# Fitting a nanobody to a TipAS antibiotic-recognition domain

The chemical problem at this site was a mostly helical surface on which acidic side chains lay among nonpolar ones. Covering nonpolar groups is usually favorable, but taking water away from a carboxylate is costly. The target was a TipAS antibiotic-recognition domain-containing protein from Actinomycetes, possibly just one domain of it, and the binder was a 119-residue nanobody. Every structure and binding effect here was computed, not measured.

Target sequence: MDVMLQGFNDAYEAEVVERWGRAAFEASNQWWHGKSVHQQLDWKSNAEALLTRWREIQEEGHEPDSVVAQEHAAVHLDWFAAIPGTPMHDGDEEKSAAMLLGAADQYESDPDFHLSFGGAAAARFAAAALRSHVQQH

Starting nanobody: QVQLVESGGGLVQPGGSLRLSCAASGSVSSFIAIGWYRQAPGEQRESVASMLRRYSPLYADSVKGRFTISRDNAKNTVALQMNSLKPEDTAVYYCHAEELSGGKYYQYWGQGTQVTVSS

The two are predicted to dock like this:
């Protein structure tokens, strides 16, 4: 992979295979590599827009369990569902909850995700909102 | 391009009721979320109620028990039944929807309809 987002999956092959299986890794990886460079850049831009909305909600002072935050949690979960190999894509509710909680942990703790959200506060807010979503569903 | 058109706003006395309707040019069942925001003059826009594609509707604490959101797939509309209205409910009410289309995130906003609760 020669774009920023595709290096993300390639660098994590062993972890993804251990946690989710080789078929899941290969489905996501093949889907990503099937995109043109333009399509990969479009996906990155869409992902940035998703994270920017989390920052806007956080900056407006909303709570993680608020209607606006939980609306966006539903959007975020559907964003995962568009990726082949994810449990969201396959409709596996239990594994989907586990993956979403894992994403929340990464968003809260990983400085690279803090930067991607535009700040640690936005990333921690998104993590809290995603955890709240799992608890309610 | 999706368009959302609100109707049903107006002037009502405290304790009264109104029913807002949002007509969509795209299928309302396809949105991940479709619902209502409101904004009073000089205040932040706030989410009031949301119809989620996969989950039960959500309500702001300030309107729970008084407002009900519903979907009419045959008419392709989402409605907000507002009962026991208070002066604090005075605002412009906006229909809002979110979707992913071709993997892209989109938000849509209506033009707004005024609700005024006053003697």
């Amino acid at each position: 992979m020669d774009v920023m987002l595709q290096g993300f999956n390639d660098a994590y092959e062993a972890e993804v295979v251990e946690r989710w299986g080789r078929a899941a890794f290969e489905a996501s990886n093949q889907w990503w590599h099937g995109k043109s460079v333009h399509q990969q850049l479009d996906w990155k831009s869409n992902a940035e827009a998703l994270l920017t909305r989390w920052r806007e909600i956080q900056e407006e002072g909303h709570e993680p369990d608020s209607v606006v935050a939980q609306e966006h949690a539903a959007v975020h979960l559907d964003w995962f569902a568009a990726i082949p190999g994810t449990p969201m894509h396959d409709g596996d509710e239990e594994k989907s909850a586990a993956m979403l909680l894992g994403a929340a942990d990464q968003y809260e703790s990983d400085p690279d995700f803090h930067l991607s959200f535009g700040g640690a506060a936005a990333a921690r807010f998104a993590a809290a909102a995603l955890r709240s979503h799992v608890q309610q569903h | 391009q999706v368009q959302l058109v609100e109707s049903g706003g107006g002037l009502v006395q405290p304790g009264g009721s109104l029913r807002l309707s949002c007509a969509a040019s795209g299928s309302v069942s396809s949105f991940i979320a479709i619902g209502w925001y409101r904004q009073a003059p000089g205040e932040q826009r706030e989410s009031v109620a949301s119809m989620l594609r996969r989950y039960s509707p959500l309500y702001a604490d300030s309107v729970k028990g008084r407002f009900t959101i519903s979907r009419d797939n045959a008419k392709n509309t989402v409605a907000l039944q507002m009962n026991s209205l208070k002066p604090e409910d005075t605002a412009v009410y906006y229909c809002h929807a979110e979707e992913l289309s071709g993997g892209k995130y989109y938000q849509y906003w209506g033009q707004g309809t005024q609700v005024t609760v006053s003697s």

Numbering runs sequentially along each chain, without an antibody scheme. All mutations were in the binder, and each step was built on and compared with the baseline, the best design up to that point.

## The central helix and its flank

Step 1 combined S50L and G103S, and predicted binding fell sharply. Binder S50, in CDR2, had hydrogen-bonded to target E71, while the backbone of G103, in CDR3, had bonded to target N46. Leucine has no hydroxyl and serine restricts the backbone more than glycine, so either could have been responsible. The variant had no reliable pose to inspect and was dropped.

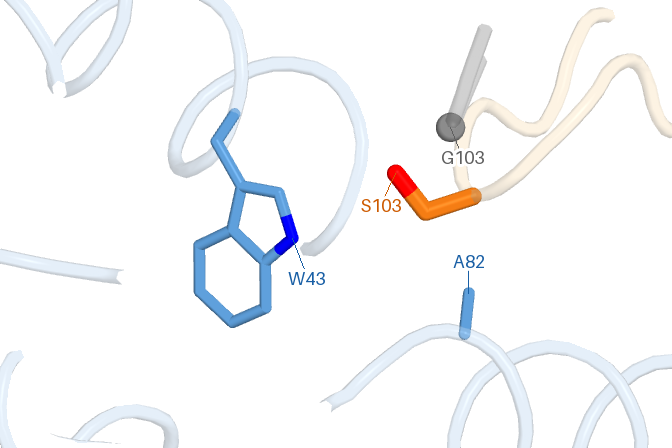
G103S near target W43 and A82, with the old side chain gray, the new one orange and target residues blue, as in all close-ups. The close-ups each come from a single predicted structure, whose polar contacts are dashed; the text follows the consensus of the predictions, so the two can differ.

When I32L, R54K and K104R were introduced in step 2, the modelled complex was far weaker. Binder I32, in CDR1, had rested on target A74, V75 and D78, R54 had formed a salt bridge with D78, and K104 had lain against target N46. Each swap preserved chemical class, yet no convincing pose emerged. The set was discarded without any one member being implicated.

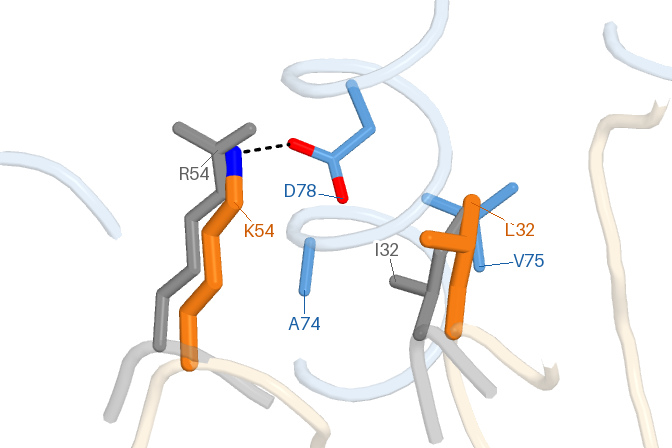
I32L and R54K with target A74, V75 and D78.

Step 3 put I32T and S56K on the binder, and predicted binding rose. T32 kept isoleucine's contacts with target A74, V75 and D78 and added a hydrogen bond to D78. Threonine plausibly suited this boundary by offering a methyl to the nonpolar side and a hydroxyl to the acid. In CDR2, K56 grazed target Q136 and H137, where serine had made no lasting contact.

Elsewhere, binder L52 reached target A74 and Y55 reached L77, while hydrogen bonds from binder Y55 to target H133 and from E98 to H72 disappeared. The pair became the baseline, though the credit could not be divided.

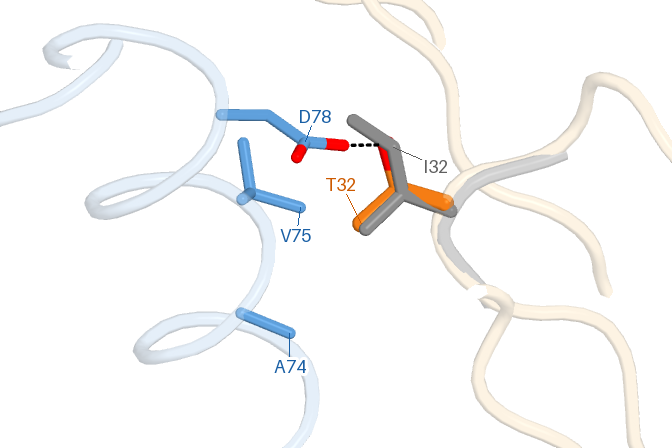
I32T with target A74, V75 and D78.

For K104T, step 4, the binding outlook was negative. Threonine kept the CDR3 contact with target N46 and even added a hydrogen bond, but binder L52 lost touch with target A74. The extra bond may have done little more than replace one to water. K104 stayed.

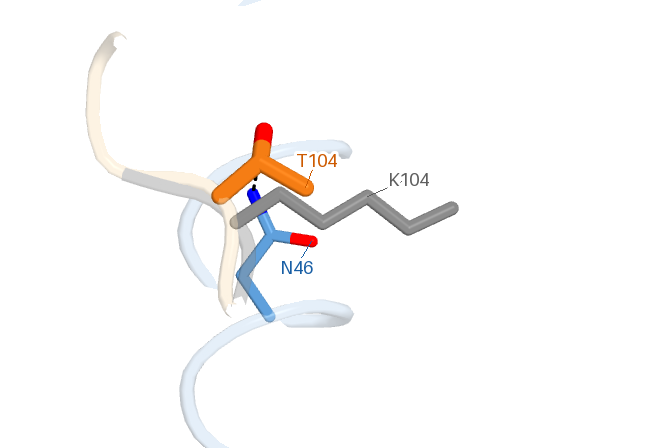
K104T with target N46.

In step 5, S50V sent predicted binding steeply down. Valine still touched target E71 but could not hydrogen-bond to it, and binder E98 now pressed against that same glutamate. Covering an acid while removing its partner was the likely cost, which would also fit the earlier leucine variant. S50 was retained.

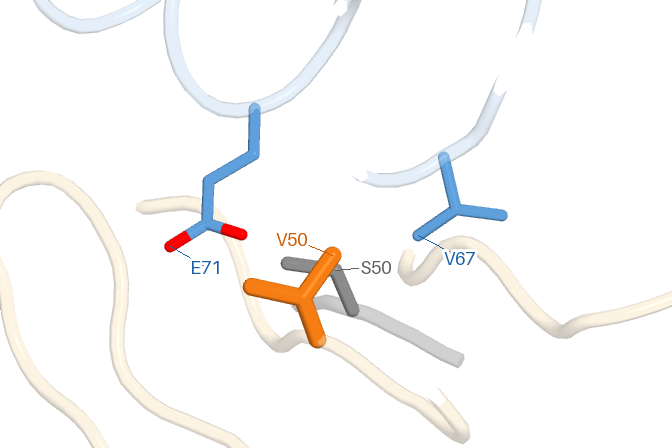
S50V with target V67 and E71.

## The D78 side and the periphery

When R54K was introduced alone in step 6, the computed complex was tighter. Lysine preserved the salt bridge from CDR2 to target D78, and binder L52 lost its contact with target A74, so the contacts did not explain the gain. K54 joined the baseline, despite having been part of the discarded set in step 2.

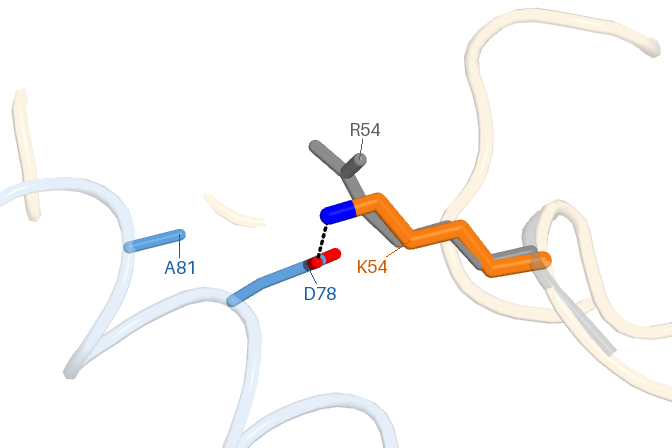
R54K with target D78 and A81.

Step 7 placed R53Y and K54W on the binder, leaving predicted binding far below the baseline. Both original residues had formed salt bridges with target D78. Two bulky aromatics removed those charges together, probably leaving the acid poorly matched, although no trustworthy pose was available to show it. Neither was kept.

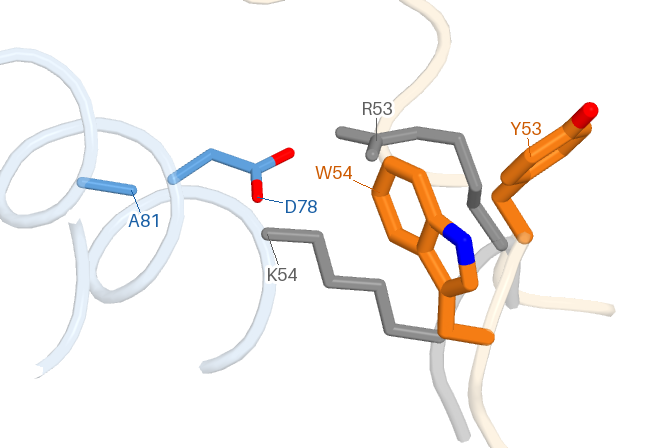
R53Y and K54W, laid onto the earlier design's pose, with target D78 and A81.

The binding outlook for S101R, step 8, was strongly negative. Neither serine nor arginine made a steady target contact from this CDR3 position, so the interface offered no explanation. The baseline kept S101.

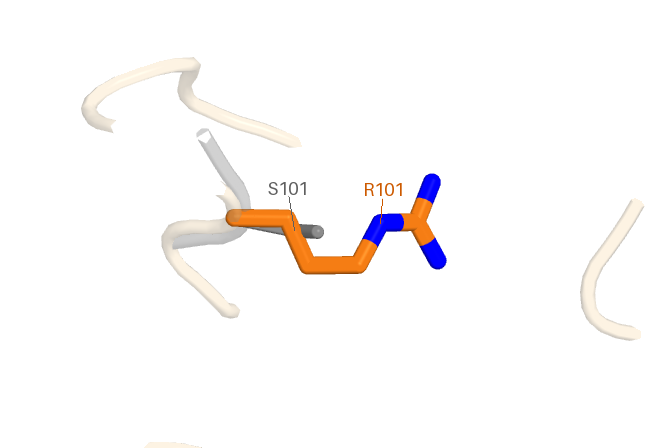
S101R, with no target residue close enough to draw.

With K56N in step 9, predicted binding dropped heavily. Binder K56 had only brushed target H137, and asparagine made no persistent contact. So small a change hardly accounted for so large a loss. K56 remained.

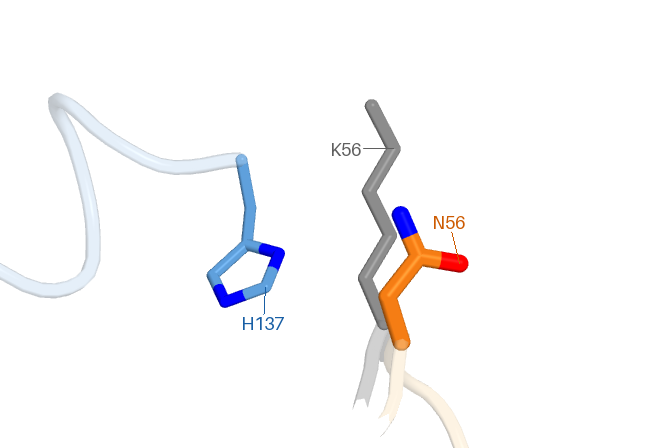
K56N with target H137.

## Around target E71

When A33P was introduced in step 10, the modelled complex was much weaker. Proline touched target E71 as alanine had, but neighboring T32 lost its hydrogen bond to target D78 and its contact with A74. Framework Y37 also lost its hydrogen bond to E71. New contacts, including a salt bridge from binder E98 to target R53, did not compensate. Position 33 seemed to tolerate little change in shape, and alanine stayed.

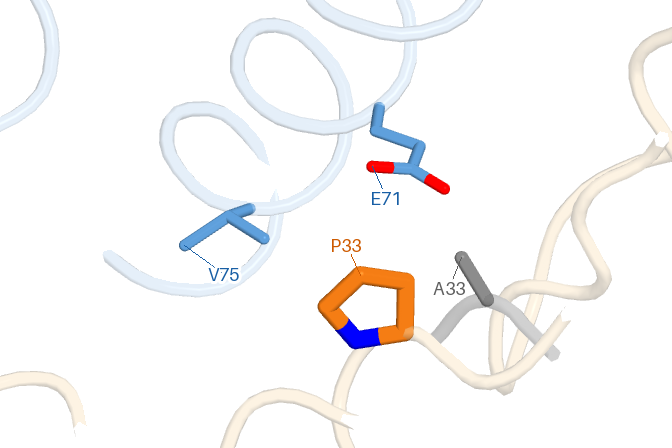
A33P with target E71 and V75.

Step 11, H96F on the binder, put predicted binding far down. Histidine, at the base of CDR3, had only just reached target E71. Phenylalanine may have been too nonpolar beside the acid or disturbed the loop's footing, but no dependable pose was found. It was rejected.

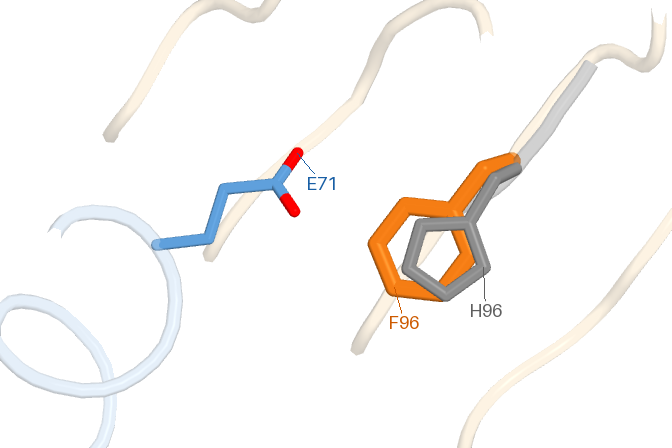
H96F, laid onto the earlier design's pose, with target E71.

## The CDR2 rim

For Y55N, step 12, the binding outlook was positive. Tyrosine had lain against target A74, L77, H133 and H137, whereas asparagine had no steady contact at all. Binder T32 gained packing on target D78, L52 regained A74, and K54 moved its salt bridge from D78 to target E93. Removing the ring may have let the surrounding residues settle better. N55 was carried forward.

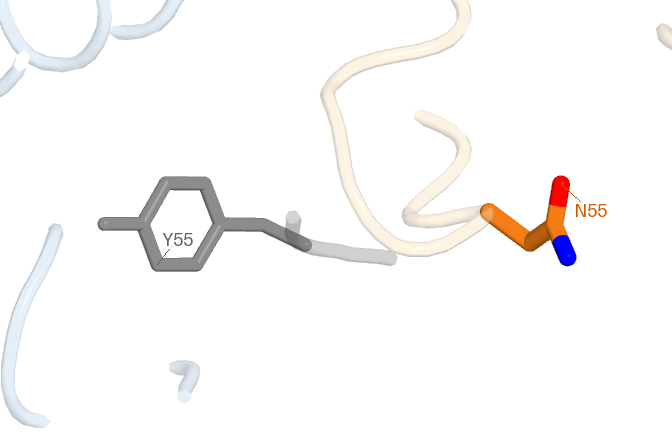
Y55N, with the old binder laid onto the new pose and no target residue close enough to draw.

After N55G in step 13, predicted binding stayed about level. Glycine skimmed target H137, while binder K56 stopped packing against it. This suggested that the previous gain came from losing the tyrosine more than from acquiring an amide. The baseline kept N55.

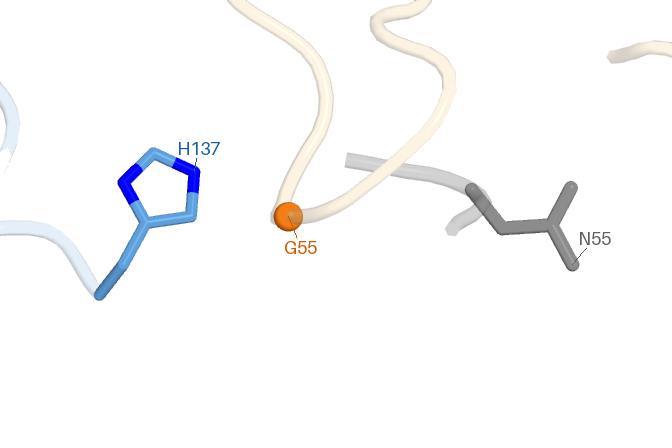
N55G, with the old binder laid onto the new pose, beside target H137.

When K56S was introduced in step 14, the computed complex was essentially no different. Serine hydrogen-bonded to target H137 where lysine had packed on it, and the bridge from binder K54 to target E93 lapsed. Position 56 apparently needed no positive charge in this background, although asparagine had fared badly earlier. K56 stayed.

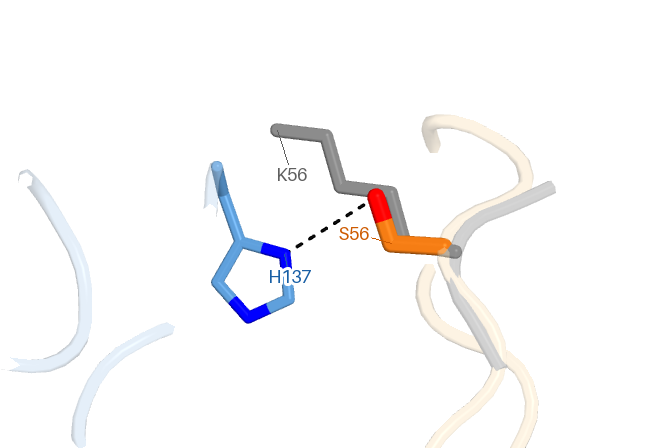
K56S with target H137.

## The nonpolar patches and their neighbors

Step 15 put A33Y, L100M and G102P on the binder, and predicted binding dropped far below the baseline. A33 had sat against target E71, L100 against D78 and W79, and G102 lightly against W43 and N46. Crowding at position 33 or a stiffened CDR3 was plausible, but with three changes and no credible pose the cause remained open. All were dropped.

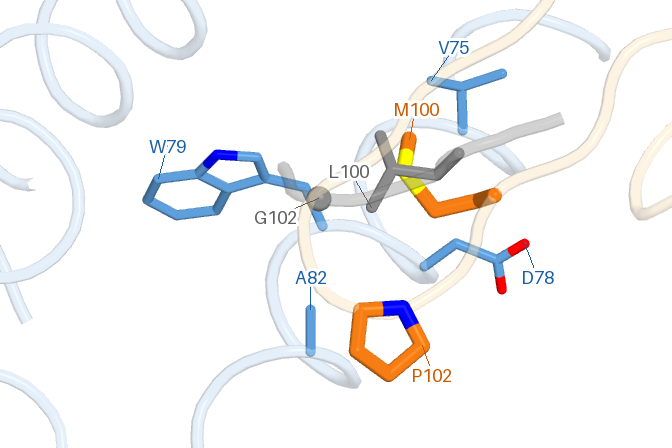
L100M and G102P, laid onto the earlier design's pose, with target V75, D78, W79 and A82.

The binding outlook for L52I with Y59F, step 16, was roughly neutral. In CDR2, I52 kept leucine's contact with target E71 but lost A74, and F59 grazed target V67 as tyrosine had. The bridge from binder K54 to target E93 again vanished without evident cost. The baseline was unchanged.

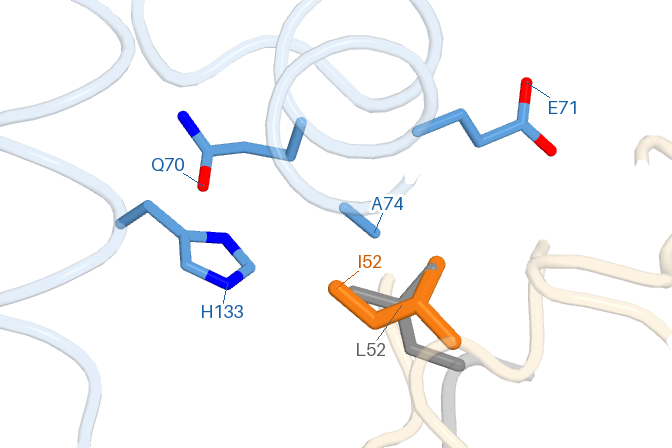
L52I with target Q70, E71, A74 and H133.

With E98L, S101R and Y105L in step 17, all in CDR3, predicted binding went up. Binder E98 had touched target V75 while holding its negative charge near target E71. Leucine packed on E71 instead, plausibly relieving the repulsion. L105 kept target V75 but gave up tyrosine's contacts with target R53 and H72. Binder Y37 gained target V68, and the G102 backbone hydrogen-bonded to target N46.

R101 still had no steady contact and had been harmful alone, so its presence here did not show that it helped. The three were kept together, with none individually credited.

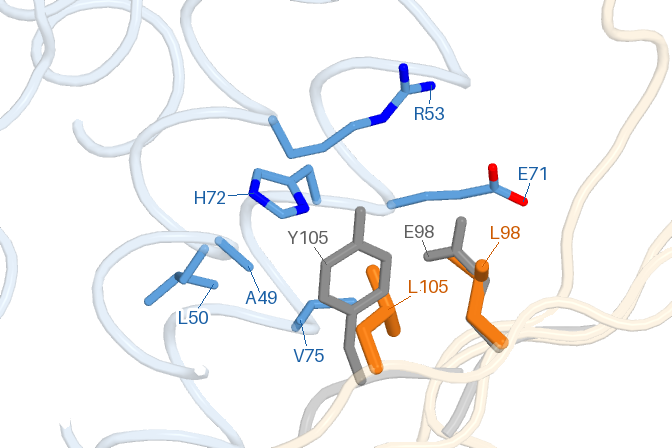
E98L and Y105L with target A49, L50, R53, E71, H72 and V75.

## What this target wants

The step 17 design was the best overall, with a confidently modelled interface and predicted binding far better than the start. It carried I32T, R54K, Y55N, S56K, E98L, S101R and Y105L.

Final nanobody: QVQLVESGGGLVQPGGSLRLSCAASGSVSSFTAIGWYRQAPGEQRESVASMLRKNKPLYADSVKGRFTISRDNAKNTVALQMNSLKPEDTAVYYCHALELRGGKLYQYWGQGTQVTVSS

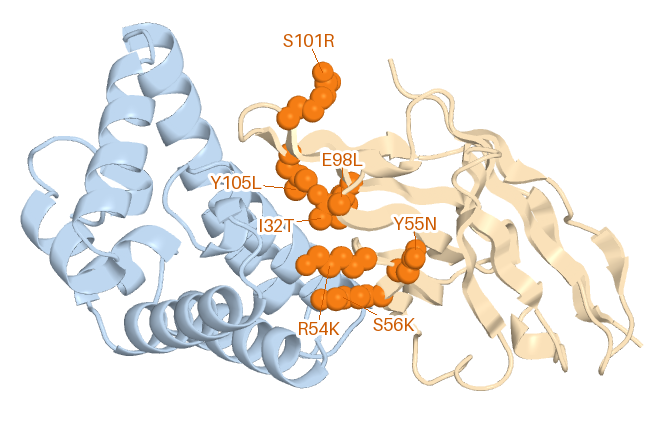
The final complex, with the target pale blue, the binder pale orange and side chains that differ from the start as orange spheres.

The predictions favored giving both central acids polar partners. Target E71 took hydrogen bonds from binder Y37 and S50, with small A33 alongside and, in the best design, uncharged L98 nearby. Target D78 was served by the hydroxyl of binder T32 and the charge of R53. Lysine was preferred to arginine at binder position 54, though its bridge to target E93 appeared dispensable.

Around these, the favored design placed binder leucines on nonpolar surface: L52 on target A74, L58 on V67, L100 on W79 and L105 on V75. Binder K104 and the G102 backbone held target N46. At the rim, position 55 did better as asparagine or glycine than as tyrosine, and position 56 accepted lysine or serine.

The predictions argued against nonpolar replacements for binder S50, proline at 33, phenylalanine at 96, asparagine at 56, threonine at 104, and exchanging both positive charges at 53 and 54 for aromatics. They favored matching the chemistry around target E71 and D78 over simply adding contacts.